Designing a minibinder for a Puniceibacterium SH3 domain-containing protein

The target is an SH3 domain-containing protein from Puniceibacterium confluentis, or possibly one domain of it.

Target sequence: MVGAAMMRAALLWMALAGAAGAQELPALFDVVRVSGDDVLNIRAEPSPQAEILGSLAPETTGVEVTALSADKGWGRLNVADAVGWVSMAYLAVHADTGQPLPQRFACFGNEPFWRVDAVQQGVTTVTMPGESDRSFATQTLLRSGNRRDTFGLTGYGLALILRREQCSDGMSDRLYGLSVDLVLPGPARLLSGCCTLQAGR

Starting design, a helical minibinder of 86 residues: MSADEAFFGAYDRDFMRAFREFAASPGSAKMMLKALRREYRAVKEELFRNGGDPAEIRRLRAEARFLYKLIRFYKAYLREQAERSQ

Co-folded model of the target and the binder:
């Protein structure tokens, strides 16, 4: 009797764990199961023996995980000008990580420099050095009708086309989880770059 | 892209040869790259602050372009060194 109940519980737990492990990335996570007098180490490799690059406090929220290790036990994040790894055992999905993305996210590119502070159902601001800031009322994020990894944010001639894929900014060893193409009106311009997620306010 | 291509597109070959001979080793290249990235990030952030003065913006953009080329050089150099040690 005990063995049969344990086998049924184990099967249910494996099913639930499988569903929980299907979180699409990048996504926001919170540090959990770390005592107040300890930290969650950020490692150079997805291994508990790897060099420690830094740490996350037990109460840290809104950690952007951009990829998983091959065994899915480690989450990749950006630290300084490089990537680091934290154990997924101490992360839980952040409540406002959104589906498919949070309400707020930031996109950027280098050479030329540009920045977008994107807000679904709000005001999206485009910043380019040497130019006046431009604001666009933007709608809810669109999902591609043909691809599961492609999204659009649009409003009044602005369009951001985002894709879940590895993205390098060309200047650092950071690896982002979203690429983007930006179309601006007046005059028409096409710019490319990466995006990062932002926790809700 | 080779380290020479990343840099020589805009600069004198004699300058670049001297630069490679005295500046670049794997260890010092890593240190230099880290320092250059820090400077590039600082210049970029200054450009995005309320700069106002067009002459200052032009100066900062030129500085960023130069740092960008140096960073590409050291990335390419380190990639070439890693390939040669295989």
């Amino acid at each position: 009797m005990v063995g049969a109940a344990m086998m049924r519980a184990a099967l249910l737990w494996m099913a639930l764990a499988g569903a929980a492990g299907a979180q699409e990335l990048p996504a926001l996570f919170d540090v959990v199961r770390v005592s107040g007098d300890d930290v969650l180490n950020i490692r150079a490799e997805p291994s508990p023996q790897a060099e420690i690059l830094g740490s996350l406090a037990p109460e840290t929220t809104g950690v952007e995980v951009t990829a998983l290790s091959a065994d899915k036990g480690w989450g990749r994040l950006n630290v300084a000008d490089a990537v680091g790894w934290v154990s997924m055992a101490y992360l839980a999905v952040h409540a406002d990580t959104g589906q498919p993305l949070p309400q707020r996210f930031a996109c950027f590119g280098n050479e030329p420099f540009w920045r977008v502070d994107a807000v679904q159902q709000g005001v999206t601001t485009v910043t380019m050095p040497g130019e006046s800031d431009r604001s666009f009322a933007t709608q809810t994020l669109l999902r591609s009708g043909n691809r599961r990894d492609t999204f659009g944010l649009t409003g009044y001639g602005l369009a951001l086309i985002l894709r879940r894929e590895q993205c390098s900014d060309g200047m650092s060893d950071r690896l982002y989880g979203l690429s983007v193409d930006l179309v601006l009106p007046g005059p028409a311009r096409l710019l490319s770059g990466c995006c990062t997620l932002q926790a809700g306010r | 892209m080779s380290a020479d291509e990343a840099f020589f597109g805009a600069y004198d070959r004699d300058f670049m040869r001297a630069f490679r001979e005295f500046a670049a080793s794997p260890g010092s290249a890593k240190m230099m790259l880290k320092a250059l990235r820090r400077e590039y990030r600082a210049v970029k952030e200054e450009l995005f602050r309320n700069g106002g003065d067009p002459a200052e913006i032009r100066r900062l953009r030129a500085e960023a372009r130069f740092l960008y080329k140096l960073i590409r050089f050291y990335k390419a150099y380190l990639r070439e060194q890693a390939e040669r040690s295989q």

The site on the target is mostly loops, which supply Asp81, Asn110, Glu111, Phe113, Met128 to Gly130, Gly170 to Asp173, and Arg201. Strands add Trp114, Arg115 and Thr127. All the structures and binding outcomes here come from computation, and none from measurement.

Each step is compared with the parent sequence, the best design so far. Swaps are always in the binder, and the partners they touch belong to the target.

Step 1. What happens with Arg37→Thr and Phe48→Asp, both in the binder's second helix? Prediction: affinity decreases sharply, and no reliable bound arrangement emerges. In the parent, Arg37 forms a salt bridge with target Asp173, hydrogen-bonds to the Met171 backbone and lies against Asp81 and Ser172. Phe48 sits among target Phe113, Trp114, Arg115, Thr127 and Pro129. Threonine lacks arginine's reach and charge, while aspartate brings charge to a largely nonpolar patch, so either swap could be responsible. The starting design remains the parent.

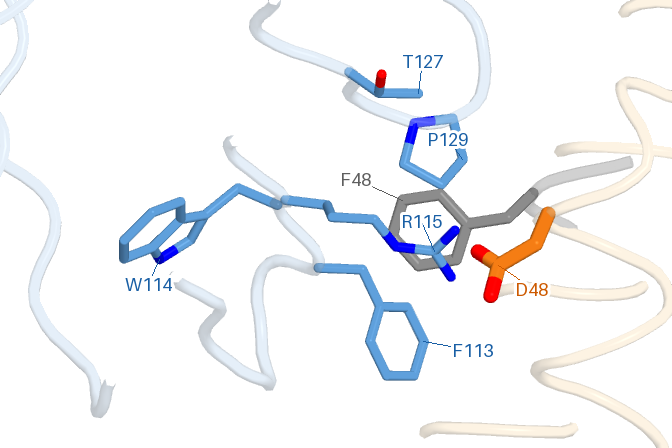
Phe48→Asp, overlaid on the parent's pose near Phe113, Trp114 and Pro129, with the old side chain gray, the new one orange and target residues blue. These views use one predicted model apiece and draw its polar contacts as dashes; only those that persist from model to model count as bonds in the text.

Step 2. How does the same helix take Tyr40→Phe and Phe48→Ile? Prediction: again affinity decreases greatly, with no dependable pose. Tyr40 rests on target Phe113 and Met171 and hydrogen-bonds to Glu111, using a hydroxyl that phenylalanine lacks. Isoleucine keeps position 48 hydrophobic but trades a flat ring for a shorter, branched shape. Nonpolar character alone seems insufficient for this pair of positions, and neither swap is kept.

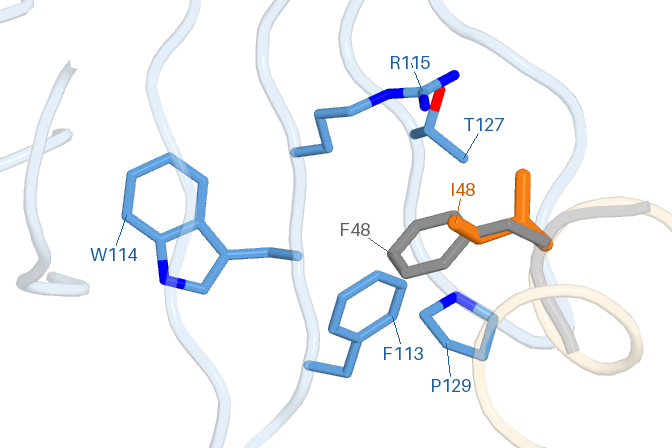
Phe48→Ile beside target Phe113, Trp114, Arg115, Thr127 and Pro129.

Step 3. What follows from Ser2→Thr, near the N-terminus, and Tyr68→Met, in the third helix? Prediction: affinity increases, and both swaps enter the parent sequence. Position 2 has no lasting target contact either way. Met68 lies against target Glu111 and Met171, as tyrosine did, but its neighbors adjust. Binder Tyr40 moves its hydrogen bond from Glu111 to Asn110, Lys44 also bonds to Asn110, and Arg72 settles against Met171. Flexible methionine may allow a closer fit, though it is not tested alone.

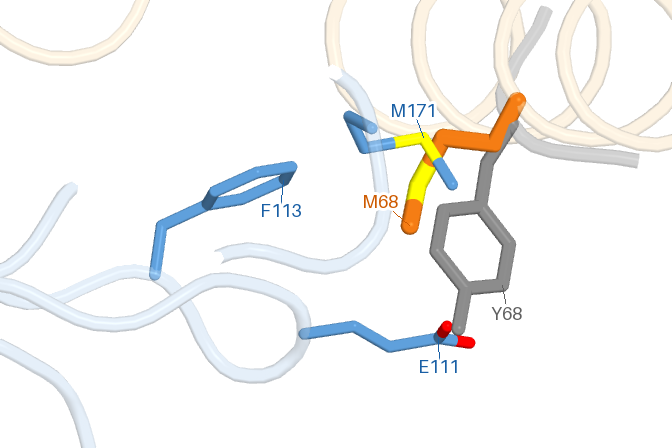
Tyr68→Met with target Glu111, Phe113 and Met171.

Step 4. What do Arg37→Pro, Tyr40→Pro and Arg41→Gln do in the second helix? Prediction: a large decrease in affinity, leaving no trustworthy complex. The swaps remove the side chains that pair with target Asp173 and Asp81, along with the ring that covers Phe113 and Met171. Proline also lacks the backbone NH that a helix needs, so the helix itself may be distorted. The parent stands.

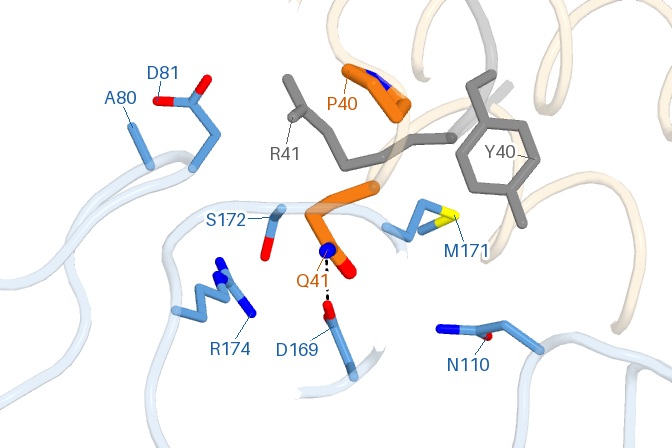
Arg41→Gln and Tyr40→Pro near target Asp81, Asn110 and Met171.

Step 5. Now take Arg41→Ile and Leu47→His in the second helix, with Arg61→Tyr and Arg72→Asn in the third: which way does it go? Prediction: affinity decreases, so the set is dropped. His47 retains leucine's contacts with target Phe113 and Pro129 and adds a hydrogen bond to the Gly130 backbone. Tyr61 lies against those same residues but gives up arginine's bond to the Pro129 backbone. Ile41 exchanges the Asp81 salt bridge for contact with Met171, which Asn72 leaves. The binder shifts, and although its Arg38 picks up Asp81, Arg37 loses its backbone hydrogen bond. The new contacts apparently fail to repay those lost.

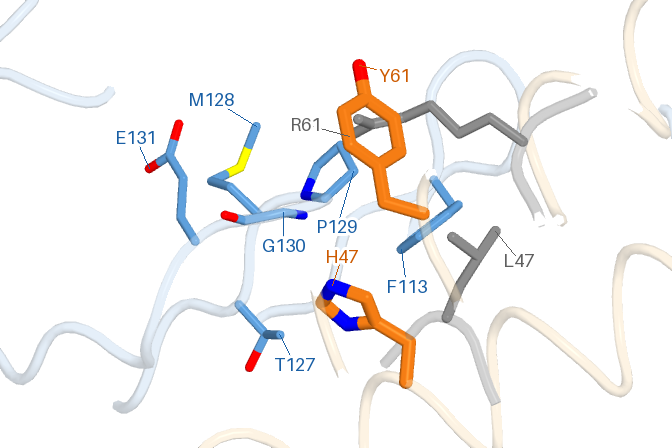
Leu47→His and Arg61→Tyr around target Phe113, Pro129 and Gly130.

Step 6. How does the third helix fare with Met68→Lys and Lys75→Arg? Prediction: there is a decrease in affinity, and the parent is retained. Lys68 adds a salt bridge to target Glu111, and Arg75 adds one to Asp173 while preserving the hydrogen bond to the Gly170 backbone. However, binder Tyr40 loses Asn110, Ile57 loses Gly130 and Arg72 loses Met171. Charged groups are costly to strip of water, so a new salt bridge may yield little, especially when nearby contacts suffer.

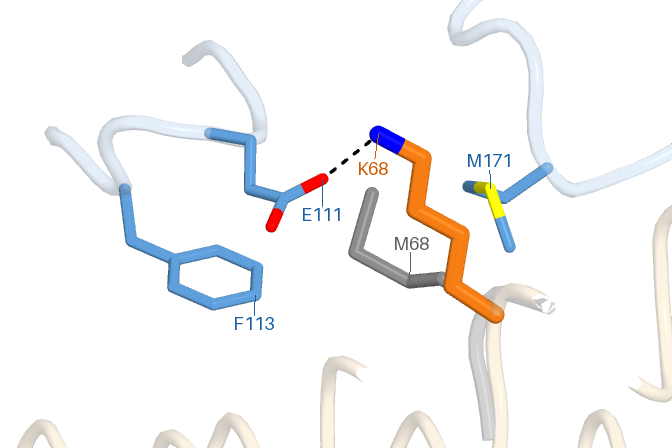
Met68→Lys next to target Glu111, Phe113 and Met171.

Step 7. What comes of Asp4→Ser, Arg41→Lys and Lys75→Met, one in each helix? Prediction: affinity increases, making this the new parent sequence. Position 4 makes no regular contact with the target, and Lys41 preserves the salt bridge to Asp81. Met75 replaces a hydrogen bond to the Gly170 backbone with packing against Gly170 and Met171, while binder Lys44 lets go of Asn110. Extra nonpolar contact might help, but the gain belongs to the three swaps together.

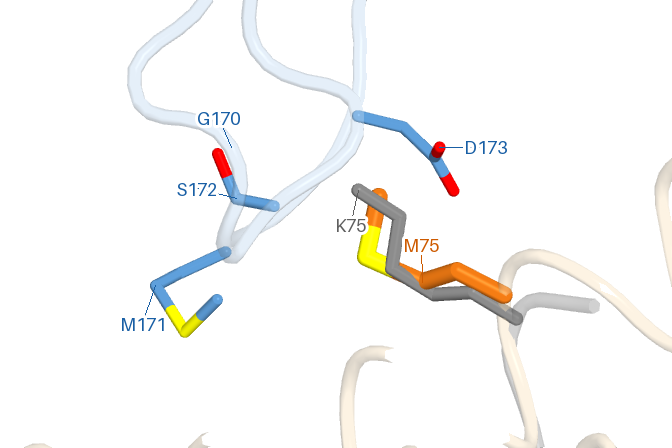
Lys75→Met beside the target loop from Gly170 to Asp173.

Step 8. And if Lys41→Asn in the second helix joins Arg61→Met and Met75→Leu in the third? Prediction: affinity decreases, and none is carried forward. Short, neutral Asn41 only grazes target Asp81. Met61 touches Phe113 but cannot make arginine's hydrogen bond to the Pro129 backbone. Leu75 merely brushes Gly170 and no longer rests on Met171. Each side chain is shorter than the one it replaces, so lost reach may matter alongside lost charge.

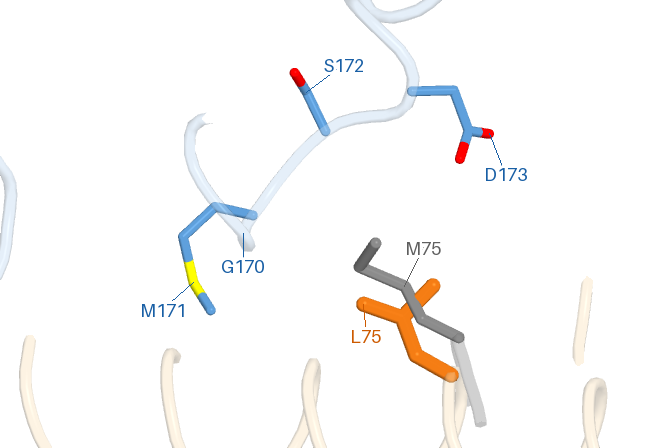
Met75→Leu near target Gly170, Met171 and Ser172.

Step 9. What is the effect of Glu56→Arg and Leu67→His in the third helix? Prediction: affinity is essentially unchanged, and the parent stays. Neither position holds a steady contact before or after, which probably explains the tolerance. Elsewhere, target Glu111 loses a salt bridge with binder Arg72 but gains one with Arg61 and a contact with Arg65, and binder Lys44 regains Asn110. These exchanges seem to balance.

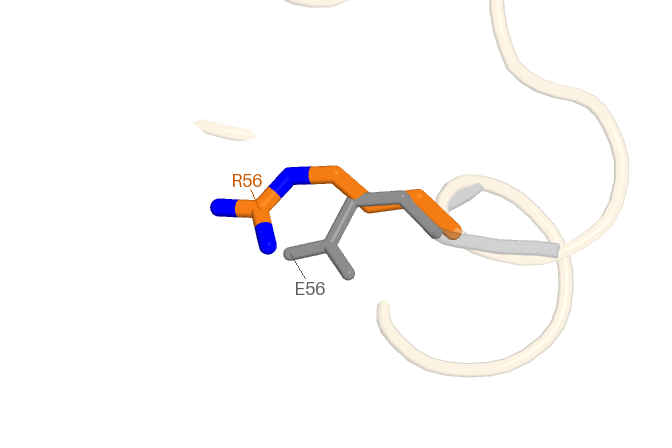
Glu56→Arg, with no target residue near enough to draw.

Step 10. Where do Phe19→Tyr in the first helix, Met32→Lys and Glu45→Ala in the second, and Met75→Lys in the third lead? Prediction: affinity holds about level, so the parent is not replaced. Positions 19 and 32 stay clear of the target. Ala45 abandons glutamate's salt bridges with target Arg115 and Arg201, and Lys75 trades packing for hydrogen bonds to the backbone of Gly170 and Ser172. Position 75 thus seems able to serve in either way, a caution against crediting methionine alone in step 7.

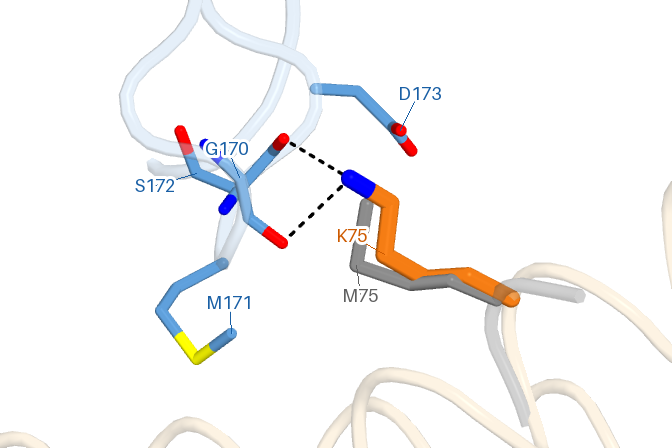
Met75→Lys alongside target Gly170, Met171 and Ser172.

Step 11. What about Glu45→Ala paired with Gln81→Ile, late in the binder's third helix? Prediction: no appreciable change in affinity, and the parent remains. Binder position 81 has no stable partner in either form. The salt bridges to target Arg115 and Arg201 vanish again without evident cost, suggesting that they are worth little, perhaps because water satisfies these charges about as well.

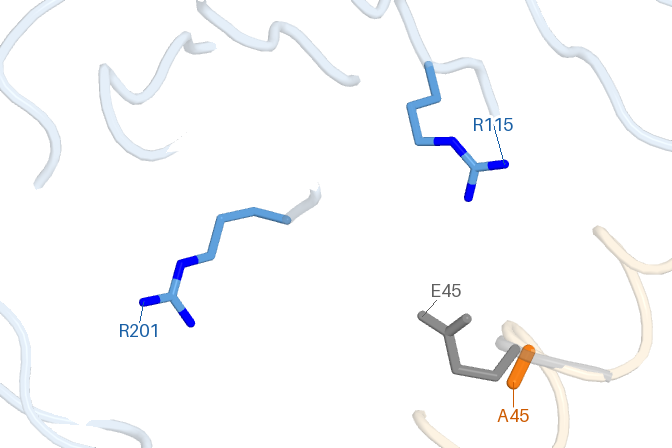
Glu45→Ala with target Arg115 and Arg201.

Step 12. How do Arg37→Lys and Leu47→Lys in the second helix combine with Ile71→Met and Met75→Leu in the third? Prediction: affinity decreases steeply, and no convincing pose is found. Lysine keeps the charge at 37 but lacks the broad guanidinium group suited to engaging both target Asp173 and the Met171 backbone. At 47 it introduces charge where leucine covers Phe113 and Pro129. The other swaps reshape side chains that rest on Met171. The blame cannot be apportioned, and all are discarded.

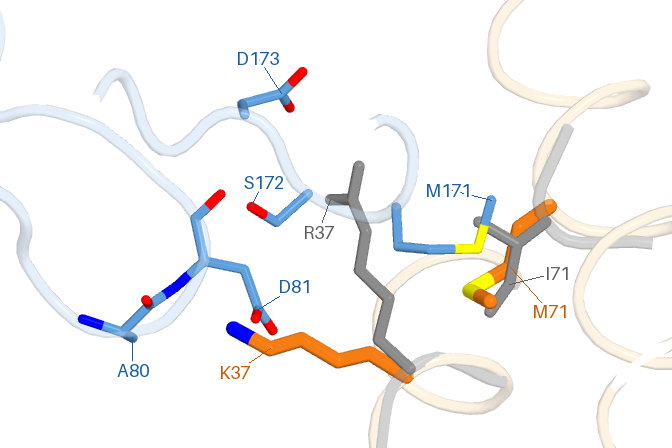
Arg37→Lys and Ile71→Met, overlaid on the parent's pose near target Asp81, Met171 and Asp173.

Step 13. What results from Lys41→Tyr in the second helix and Ala64→Asp in the third? Prediction: the decrease in affinity is large, and the parent is kept. Tyr41 touches and hydrogen-bonds to target Asp81, but the charge pairing is gone. Asp64 still meets Phe113, now presenting a carboxylate to the ring where alanine offered a methyl group. The partners are the same, so poorer chemical matching is the likely cause.

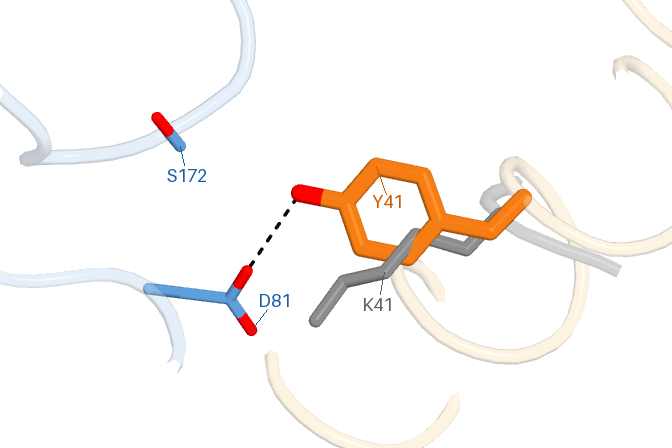
Lys41→Tyr beside target Asp81 and Ser172.

Step 14. Consider Arg17→Glu in the first helix, Phe48→Trp in the second, and Met68→Arg and Met75→Lys in the third: what changes? Prediction: affinity decreases markedly, and the set is rejected. Position 17 makes no steady contact. Trp48 keeps phenylalanine's partners and also reaches target Met128. Arg68 forms a salt bridge with Glu111 but leaves Asn110, and Lys75 bonds to the Ser172 backbone. Meanwhile binder Tyr40 loses its bond to Asn110, Glu45 to Arg115, and Arg72 to Glu111. Since step 10 tolerates Lys75, suspicion falls on bulk at 48 or, echoing step 6, charge at 68.

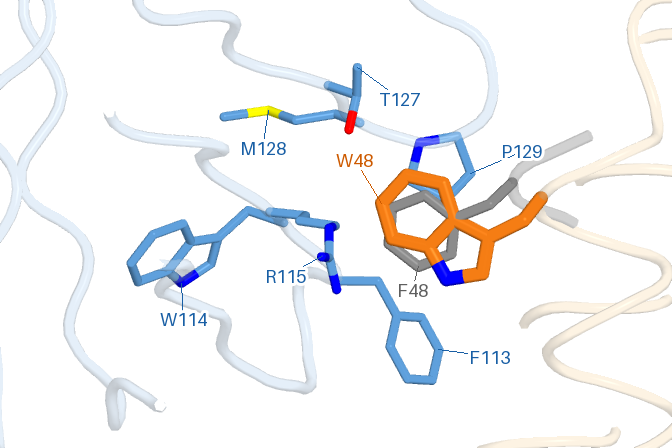
Phe48→Trp among target Phe113, Trp114, Met128 and Pro129.

Step 15. What do we get from Tyr40→Leu in the second helix, with Arg61→Asp and Ala64→Met in the third? Prediction: a large decrease in affinity leaves the parent in place. Leu40 retains target Met171 but loses Phe113 and the Asn110 hydrogen bond. Asp61 no longer engages Pro129, and Met64 still touches Phe113, possibly crowding it. Binder Lys44 gains a bond to Asn110, but the salt bridges from Lys41 to Asp81 and Glu45 to Arg115 break, suggesting a wider loosening.

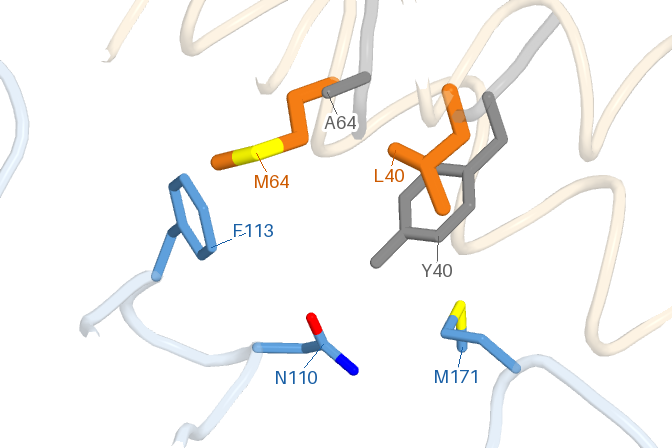
Tyr40→Leu and Ala64→Met near target Asn110, Phe113 and Met171.

Step 16. How do Ala3→Met in the first helix, Leu36→Val and Tyr40→Trp in the second, and Ile57→Glu in the third turn out? Prediction: affinity increases, and all four are adopted. Positions 3 and 36 make no lasting target contact, and Glu57 only skims Pro129 and Gly130, much as isoleucine skimmed Gly130. Trp40 gives up the hydrogen bond but spreads across target Asn110, Phe113 and Met171, while binder Met75 slips off Gly170. The broad indole ring is the likeliest contributor, although no variant isolates it.

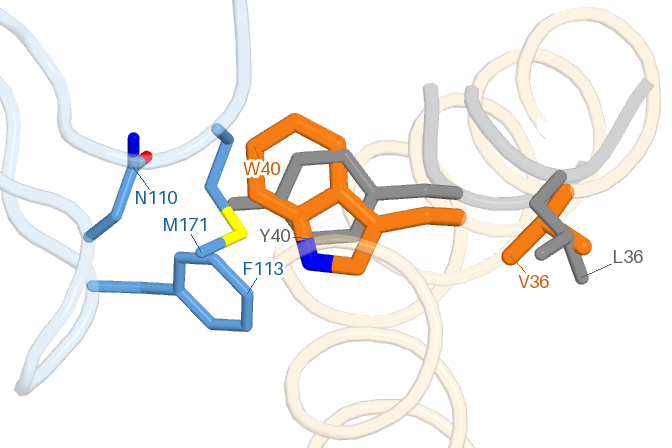
Tyr40→Trp and Leu36→Val with target Asn110, Phe113 and Met171.

The best design overall carries the swaps from steps 3, 7 and 16. Its predicted affinity is far higher than the starting design's, and its interface is modelled with confidence.

Final sequence: MTMSEAFFGAYDRDFMRAFREFAASPGSAKMMLKAVRREWKAVKEELFRNGGDPAEERRLRAEARFLMKLIRFYMAYLREQAERSQ

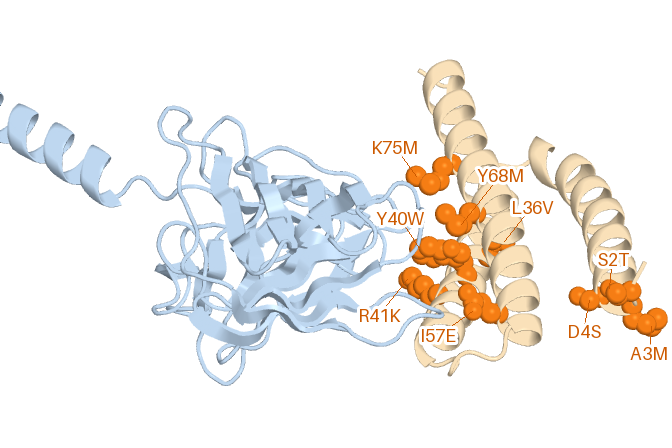
The whole final complex, with the target pale blue, the binder pale orange and side chains that differ from the start as orange spheres.

What, then, does this target want? Because the swaps come in groups, each preference is an inference. The predictions favor nonpolar cover for target Phe113, Pro129 and Met171. Binder Phe48, Leu47 and a small Ala64 gather around Phe113, while Met68 and Ile71 rest on Met171. A large aromatic at 40, best seen with tryptophan, spans both patches.

Around this core, the predictions favor long, positively charged side chains: Arg37 for target Asp173 and the Met171 backbone, lysine or arginine at 41 for Asp81, and Arg61 for the Pro129 backbone, with Arg72 lying between Glu111 and Met171. Position 75 accepts methionine or lysine, and Glu45 appears dispensable. They disfavor proline in the second helix, charge at 47, 48, 64 or 68, other shapes in place of Phe48, and extra salt bridges gained at the expense of neighboring contacts.